The target is a DUF3574 domain-containing protein from Xanthomonadales, and the sequence used here may be one domain of it. The site is a mostly helical surface of small hydrophobic residues, with charged side chains toward its edges.

Target sequence: MSRRALARLSLAGTLAALAGCQVEWARDHPLGCRSDEQALLRDTLYFGRAIPGGGEVDETAWQRFDAEVLAPAFPRGYTTLDARGHWLGDGGAPVSEASRLVVIVHARDAASEVALRTVVAAYRERFHQQAVLRERGAVCAAF

Starting minibinder, 87 residues: MKRRAVFFFEEEDGKAHVHGIVTNPDSGKNVAIAVVIPKKYKEELRKEIDEAIEKAEKGLAEKVIKAIEEFIKKKGIDAELEYYSLN

A model of the two together, with the target as the first chain:
């Protein structure tokens, strides 16, 4: 008549096992890429096409910037998308403008950082922009 | 036209942050270049880079790098010239 004594040992063992499993799981399961993936950075550059003082970066000017600046900066590839940006301008007035997005997936290295700085600076100077929004995420990529 | 180079000079806190991208037409090699110098040398270095770009027929990136190296040595500037292959 001692089947109740076995329940106490089972309960204690269960609690210890659960605590140990949670600690071991959290320590031994890093958040990261699968073995067939690379841990890379994705930068997205938001190039507004309105020019302060009037006018736009037209398709001819964009194609020149693309060929002269983007292509040399990212010879391994990049993707462009047509978009429309909505911002608050100076004084808080809403602004809407045509935009071109450039997406670059690259390794975390100094070469990419210099290339990104250079293309942003080129666009700001050529088209008199106050800023270019740069967005970065970490990604797991497969080729 | 022989413009396979884009360079920018950004001033911050008495420094000029010089950075650019150069394409070697011969090899198809693209090179990112960066150096930080005292701002008082900004316009002189811009001139040296522009002259190197204008004169080079081949080995454009190497000639620009050499021109920057020679400039910082000549002026006694304690700077580290960085350059990286992009492809």
């Amino acid at each position: 008549m001692s089947r109740r004594a076995l329940a106490r040992l089972s309960l204690a063992g269960t609690l210890a096992a659960l605590a140990g499993c949670q600690v071991e799981w959290a320590r031994d399961h890093p958040l990261g890429c699968r073995s067939d993936e690379q841990a890379l950075l994705r930068d997205t550059l938001y190039f507004g096409r309105a020019i302060p003082g009037g006018g736009e970066v037209d398709e001819t000017a964009w194609q020149r910037f693309d060929a002269e600046v983007l292509a040399p900066a990212f010879p391994r590839g990049y993707t462009t998308l047509d978009a429309r940006g909505h911002w608050l301008g100076d004084g808080g007035a809403p602004v809407s403008e045509a935009s071109r997005l450039v997406v670059i997936v690259h390794a975390r290295d100094a070469a990419s950082e210099v290339a990104l700085r250079t293309v942003v600076a080129a666009y700001r100077e050529r088209f008199h922009q106050q800023a270019v929004l740069r967005e970065r995420g970490a990604v797991c990529a497969a080729f | 036209m022989k413009r396979r180079a884009v360079f920018f000079f950004e001033e911050e806190d008495g420094k000029a942050h010089v950075h650019g991208i150069v394409t070697n037409p011969d090899s198809g090699k693209n090179v990112a270049i960066a150096v930080v110098i005292p701002k008082k040398y900004k316009e002189e270095l811009r001139k040296e880079i522009d002259e190197a770009i204008e004169k080079a027929e081949k080995g454009l990136a190497e000639k620009v790098i050499k021109a920057i190296e020679e400039f910082i040595k000549k002026k006694g500037i304690d700077a580290e010239l960085e350059y990286y292959s992009l492809n």

The binder lays four strands and its tail across two target stretches, E68 to R76 and A110 to E125. All structures and effects on binding described here come from computational prediction, not from experiment. Each design is compared with the template, the best design so far, and every mutation is in the binder.

## Design 1: S85P

Problem: What does S85P do in the binder's fourth strand?

Solution: Predicted binding is essentially unchanged, and the template stays. Serine and proline both only graze target A111, so there is probably little contact to win or lose.

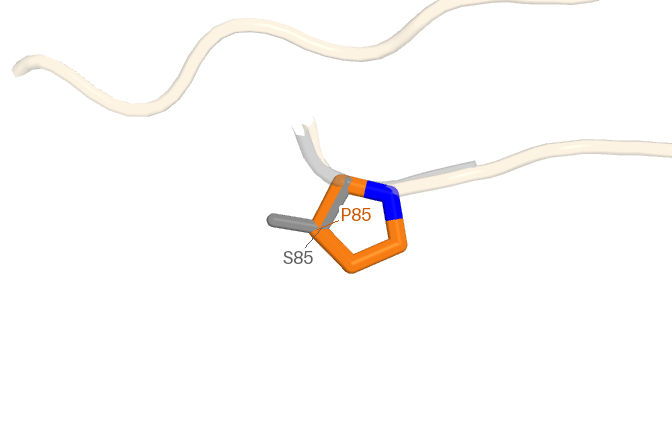
Close-up of S85P, with the old side chain gray and the new one orange; target residues, blue in these close-ups, are too distant to be drawn here. The close-ups each come from a single predicted structure, whose polar contacts are dashed; the text follows the consensus of the predictions, so the two can differ.

## Design 2: H19V/N87L

Problem: How does the binder respond to the hydrophobic pair H19V/N87L?

Solution: With a large predicted loss, so neither is kept. In the second strand, valine still rests against target R117 and T118 but cannot make histidine's hydrogen bond to T118. L87 touches target P75 as asparagine did, while binder I21 loses target A115. The missing hydrogen bond is a plausible cause, although the two mutations cannot be separated.

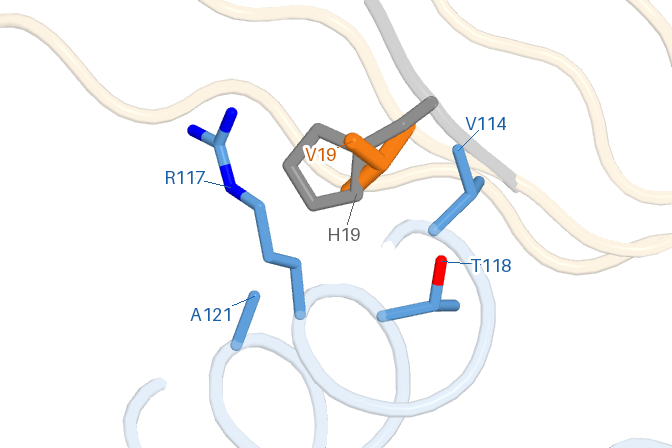
H19V beside target V114, R117, T118 and A121.

## Design 3: N30A/A32D

Problem: What follows from N30A/A32D in the third strand?

Solution: Predicted binding is far weaker. In the template, N30 lies against target P72 and hydrogen-bonds to its backbone, while A32 meets target V114. The variant cannot be placed reliably, so its contacts are unknown. Alanine cannot make that side-chain bond, and aspartate would press a charge against valine; either could be costly.

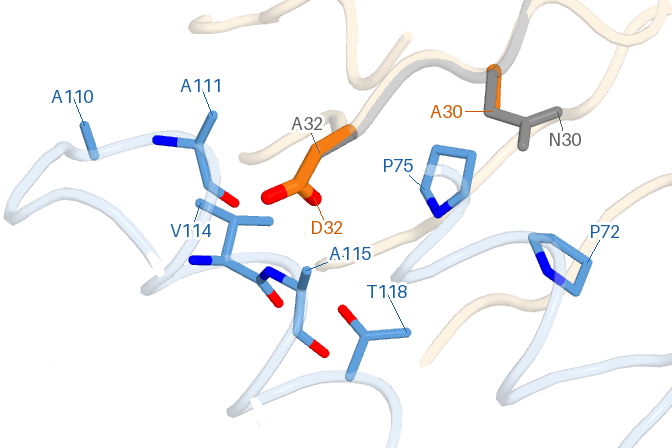
N30A/A32D laid onto the earlier pose, near target P72, A111, V114 and T118.

## Design 4: F8P/I21M/Y84Q

Problem: What happens when F8P/I21M/Y84Q alters three strands at once?

Solution: A large predicted loss results, with no dependable pose. In the template, F8 covers target T118, A121, A122 and E125; I21 sits among P72, A73, A115 and T118; and Y84 covers A110, A111 and V114. Proline can disrupt a strand, methionine is more flexible than isoleucine, and glutamine is polar. Any of them might be responsible.

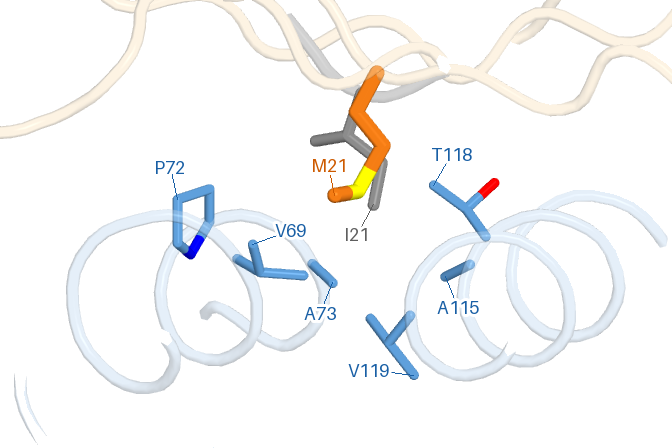
I21M among target V69, P72, A73, A115, T118 and V119.

## Design 5: N87P

Problem: What does N87P do at the end of the chain?

Solution: Predicted binding becomes much weaker. N87 leans on target P75, whereas the proline variant has no trustworthy pose. Proline restricts the backbone and may disturb how the tail, including L86, settles onto the target.

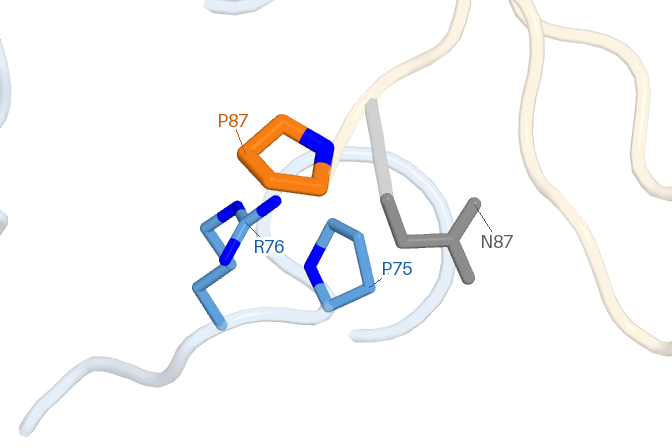
N87P laid onto the earlier pose, beside target P75 and R76.

## Design 6: L86I

Problem: How does L86I, which swaps leucine for its isomer, fare?

Solution: It brings a large predicted loss. L86 nestles among target A73, P75 and A111, and with isoleucine the binder's placement is uncertain. Isoleucine is similarly hydrophobic but branches closer to the backbone, which suggests that shape matters in this spot.

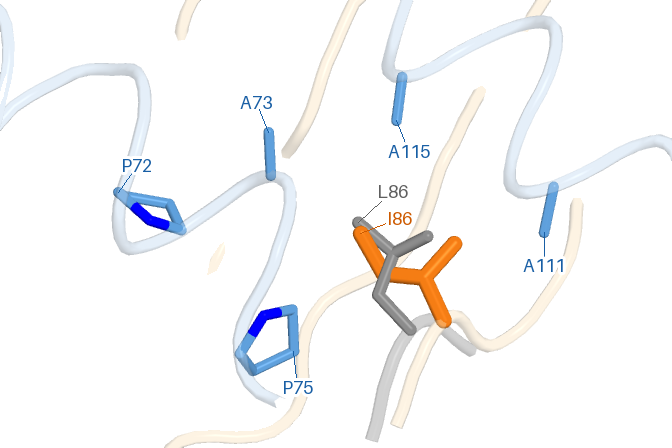
L86I near target P72, A73, P75, A111 and A115.

## Design 7: F8Y/Y84F

Problem: What comes of F8Y/Y84F, which adds a hydroxyl to one ring and removes it from another?

Solution: Predicted binding is stronger, and this design becomes the template. Y8 keeps target T118, A121, A122 and E125, while F84 keeps A110, A111 and V114. Binder E10 gains a salt bridge with target R124. Phenylalanine may suit its nonpolar patch better, but neither mutation can be credited alone.

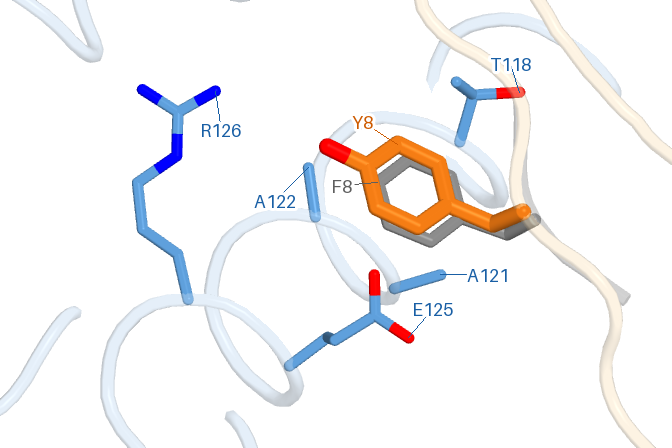
F8Y beside target T118, A121, A122, E125 and R126.

## Design 8: E10D

Problem: What is the effect of shortening a first-strand acid with E10D?

Solution: Predicted binding holds level, and the template keeps glutamate. E10 touches target A121 and pairs with R124; D10 pairs with R117 instead. One salt bridge apparently compensates for the other.

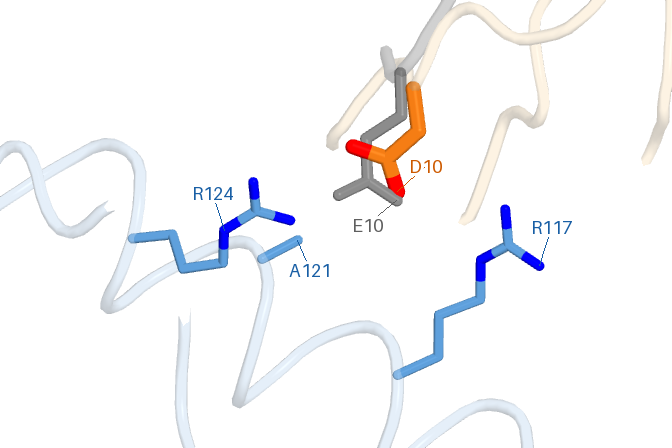
E10D near target R117, A121 and R124.

## Design 9: N30Y/F84Y/L86H

Problem: How does the template take N30Y/F84Y/L86H?

Solution: The predicted loss is large, and no reliable pose emerges. The mutations replace N30's hydrogen bond to target P72, F84's contact with A110, A111 and V114, and L86's fit among A73, P75 and A111. Tyrosine at 84 was compatible with the starting pose, so suspicion falls more on the bulky Y30 or the polar H86.

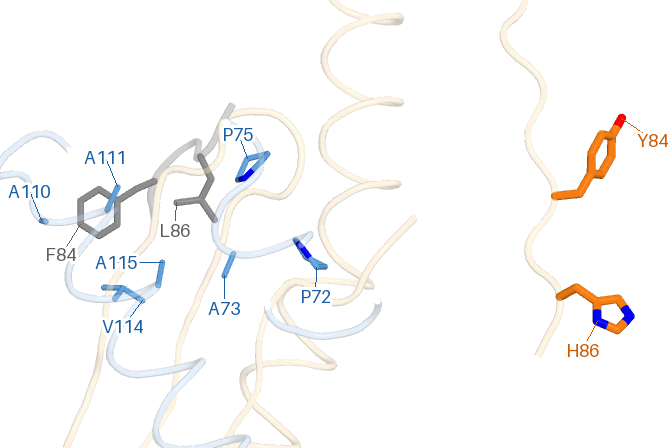
F84Y/L86H laid onto the earlier pose, near target A73, P75, A110, A111 and V114.

## Design 10: E10Q/F84W/L86V

Problem: Where does E10Q/F84W/L86V lead?

Solution: To far weaker predicted binding and an unresolved pose. Glutamine lacks the charge that paired E10 with target R124, and tryptophan needs more room over A110, A111 and V114. Valine at 86 branches early, like isoleucine, so it may fit poorly against target A73 and P75. Their separate effects are unknown.

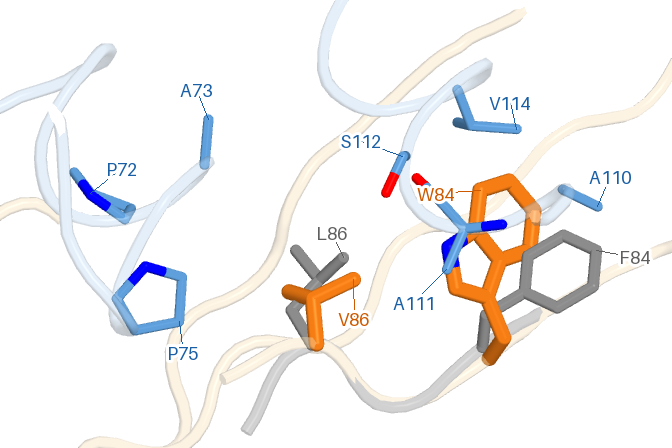
F84W/L86V laid onto the earlier pose, near target A73, P75, A110, A111 and V114.

## Design 11: Y8I

Problem: What happens when Y8I removes the aromatic ring in the first strand?

Solution: There is a large predicted gain, and I8 enters the template. Tyrosine spanned target T118, A121, A122 and E125, whereas isoleucine meets only the two alanines. The shorter reach does not itself explain the gain. A compact side chain branched near the backbone may favor the strand and sit more easily against the helix.

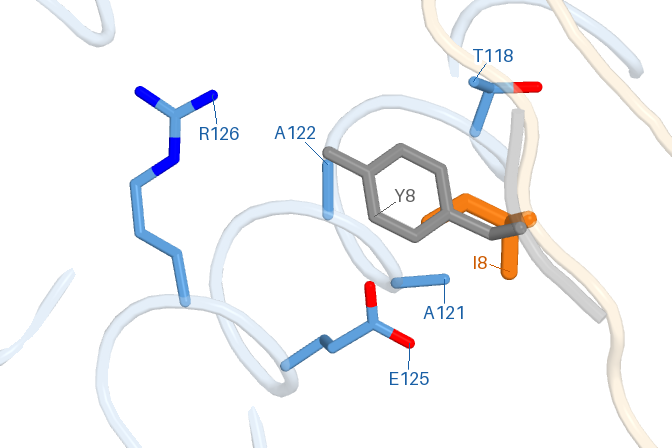
Y8I beside target T118, A121, A122, E125 and R126.

## Design 12: E10R/G20A

Problem: What does E10R/G20A do to the first two strands?

Solution: Predicted binding falls sharply. In this template E10 only brushes target R117, A121 and R124, and R10 makes no lasting contact. Position 20 skims target V114 and T118 as either glycine or alanine. Repulsion from the target's arginines is plausible, though the added methyl could also strain the binder.

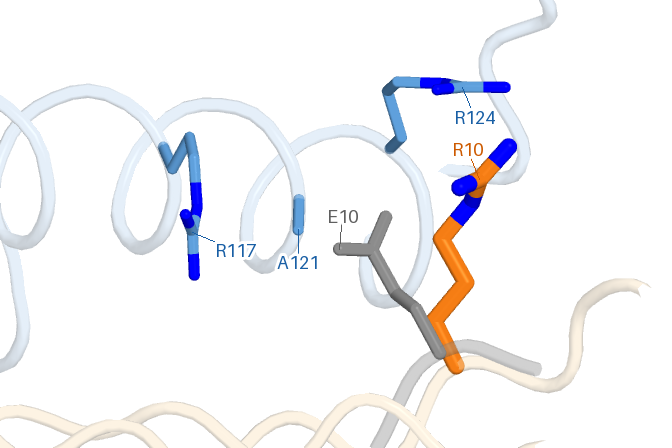
E10R near target R117, A121 and R124.

## Design 13: I8T/H19S/K29E

Problem: What is the result of I8T/H19S/K29E?

Solution: A predicted gain, and all three mutations are carried forward. T8 retains isoleucine's branching and its contact with target A121 and A122. S19 gives up histidine's packing on R117 and T118 but preserves the hydrogen bond to T118. Position 29 has no lasting target contact before or after.

Elsewhere, binder E10 gains a salt bridge to target R117 and contact with A121, and binder H17 settles against R117, while N30 loses its hydrogen bond to P72. Serine may make room around R117, but no mutation is isolated.

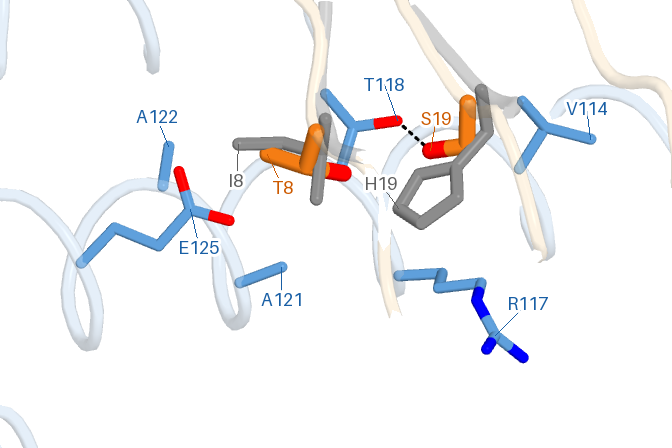
I8T/H19S beside target V114, R117, T118, A121, A122 and E125.

## Design 14: R3H/T23F/L86I

Problem: How does R3H/T23F/L86I affect the interface?

Solution: Predicted binding is much weaker. H3 touches target E68 as arginine did, and F23 loses threonine's faint contact with P72. I86 keeps target P75 but loses A73 and A111, making it a likely contributor given design 6.

Binder H17 gains a hydrogen bond to target R117, I21 regains A115, and N30 trades packing against P72 for a hydrogen bond to its backbone. These evidently do not compensate.

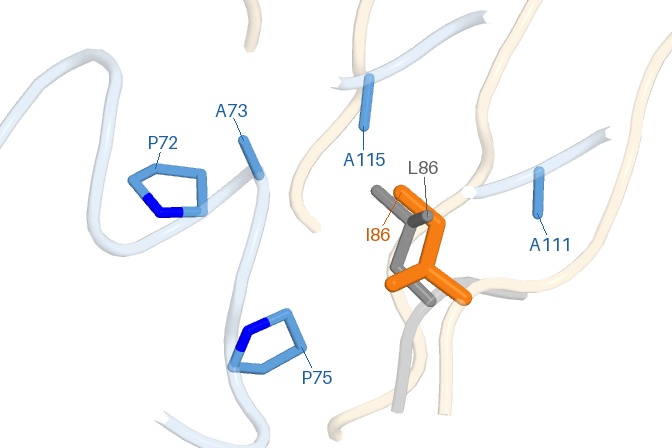
L86I near target P72, A73, P75, A111 and A115.

## Design 15: I33L

Problem: What does the isomer swap I33L do in the third strand?

Solution: It makes no real difference to predicted binding and is not kept. Both residues scarcely reach target V114, which probably explains why branching matters less here than at 86.

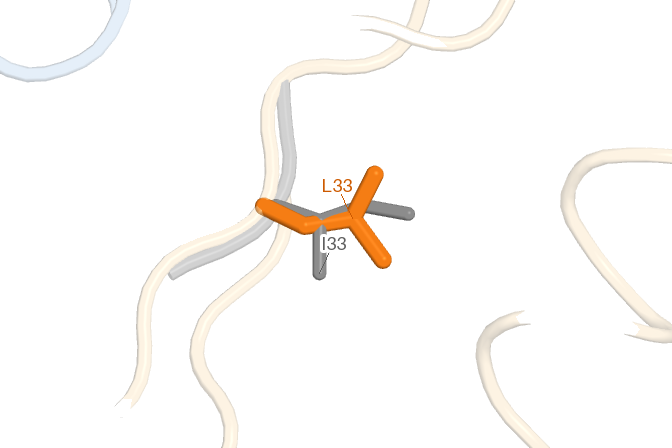
I33L, with no target residue close enough to be drawn.

## Design 16: R3A

Problem: What comes of trimming a loop arginine with R3A?

Solution: Predicted binding stays about the same, and the template retains R3. Alanine still touches target E68, so arginine's length and charge seem to add little.

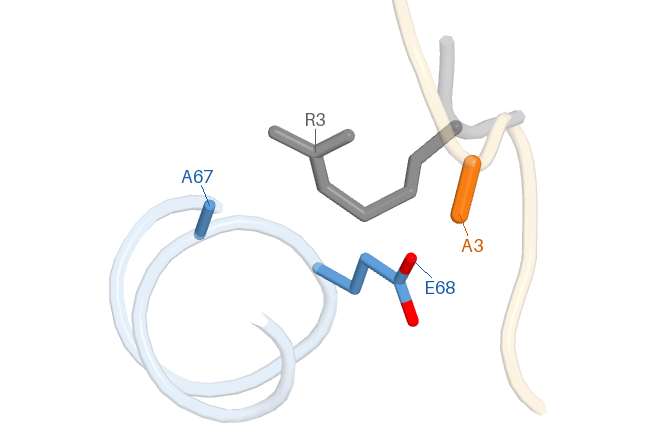
R3A beside target A67 and E68.

## Design 17: E10D/L86R

Problem: How does the template respond to E10D/L86R?

Solution: The prediction is a large loss. E10 paired with target R117 and R124 and touched A121; D10 keeps only R124 and lies near the like-charged E125. R86 still meets target P75 and A111, but hydrogen-bonds to the backbone of A73 instead of packing against it. Binder N87 loses P75, while I21 gains A115.

E10D alone was neutral on an earlier template, which points toward arginine sitting poorly on a nonpolar patch, although aspartate may cost more here.

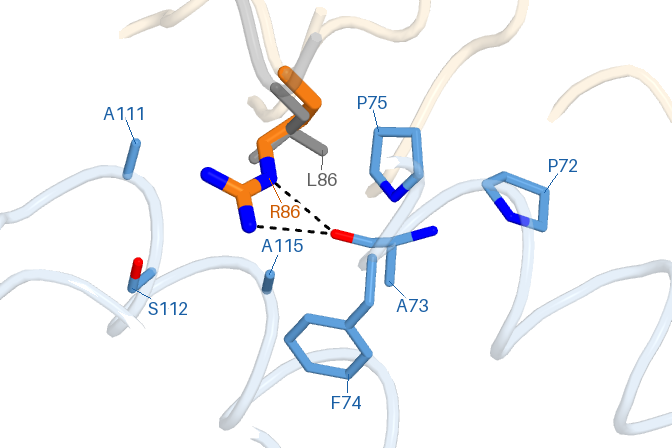
L86R near target P72, A73, F74, P75, A111 and A115.

## What this target wants

Design 13 is the best overall, with far stronger predicted binding than the start and a confidently modelled interface. Its net mutations are F8T/H19S/K29E/Y84F.

Final sequence: MKRRAVFTFEEEDGKAHVSGIVTNPDSGENVAIAVVIPKKYKEELRKEIDEAIEKAEKGLAEKVIKAIEEFIKKKGIDAELEYFSLN

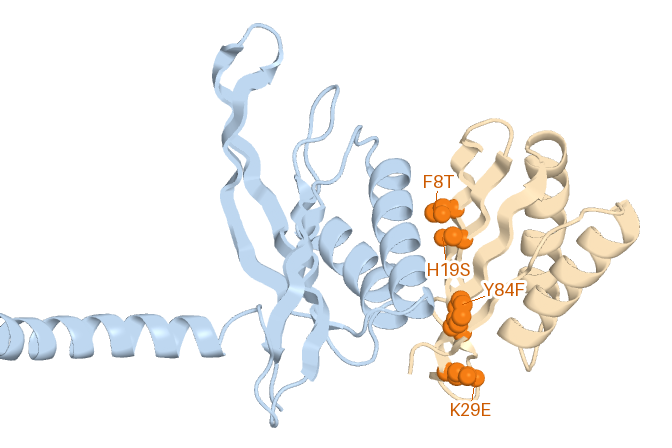
The final complex, with the target pale blue, the binder pale orange and side chains that differ from the start as orange spheres.

The predictions favor a close hydrophobic fit: binder I21 against target P72, A73 and T118, alanines 32 and 34 against V114, and phenylalanine at 84 over A110, A111 and V114. Leucine at 86 fits A73, P75 and A111, and every design replacing it shows a large predicted loss. Asparagines 30 and 87 rest on target P72 and P75.

Farther along the target helix, the predictions favor a compact branched residue, isoleucine or threonine, at binder position 8 against A121 and A122. They also favor a hydrogen-bonding side chain at 19 for T118, and an acid at 10 for R117 and R124.

They argue against proline at 87, isoleucine at 86 and, less certainly because other mutations came along, a charge at 32 or 86, a base at 10 and proline at 8. Positions 3, 33 and 85 tolerate the single mutations tried, without predicted gain.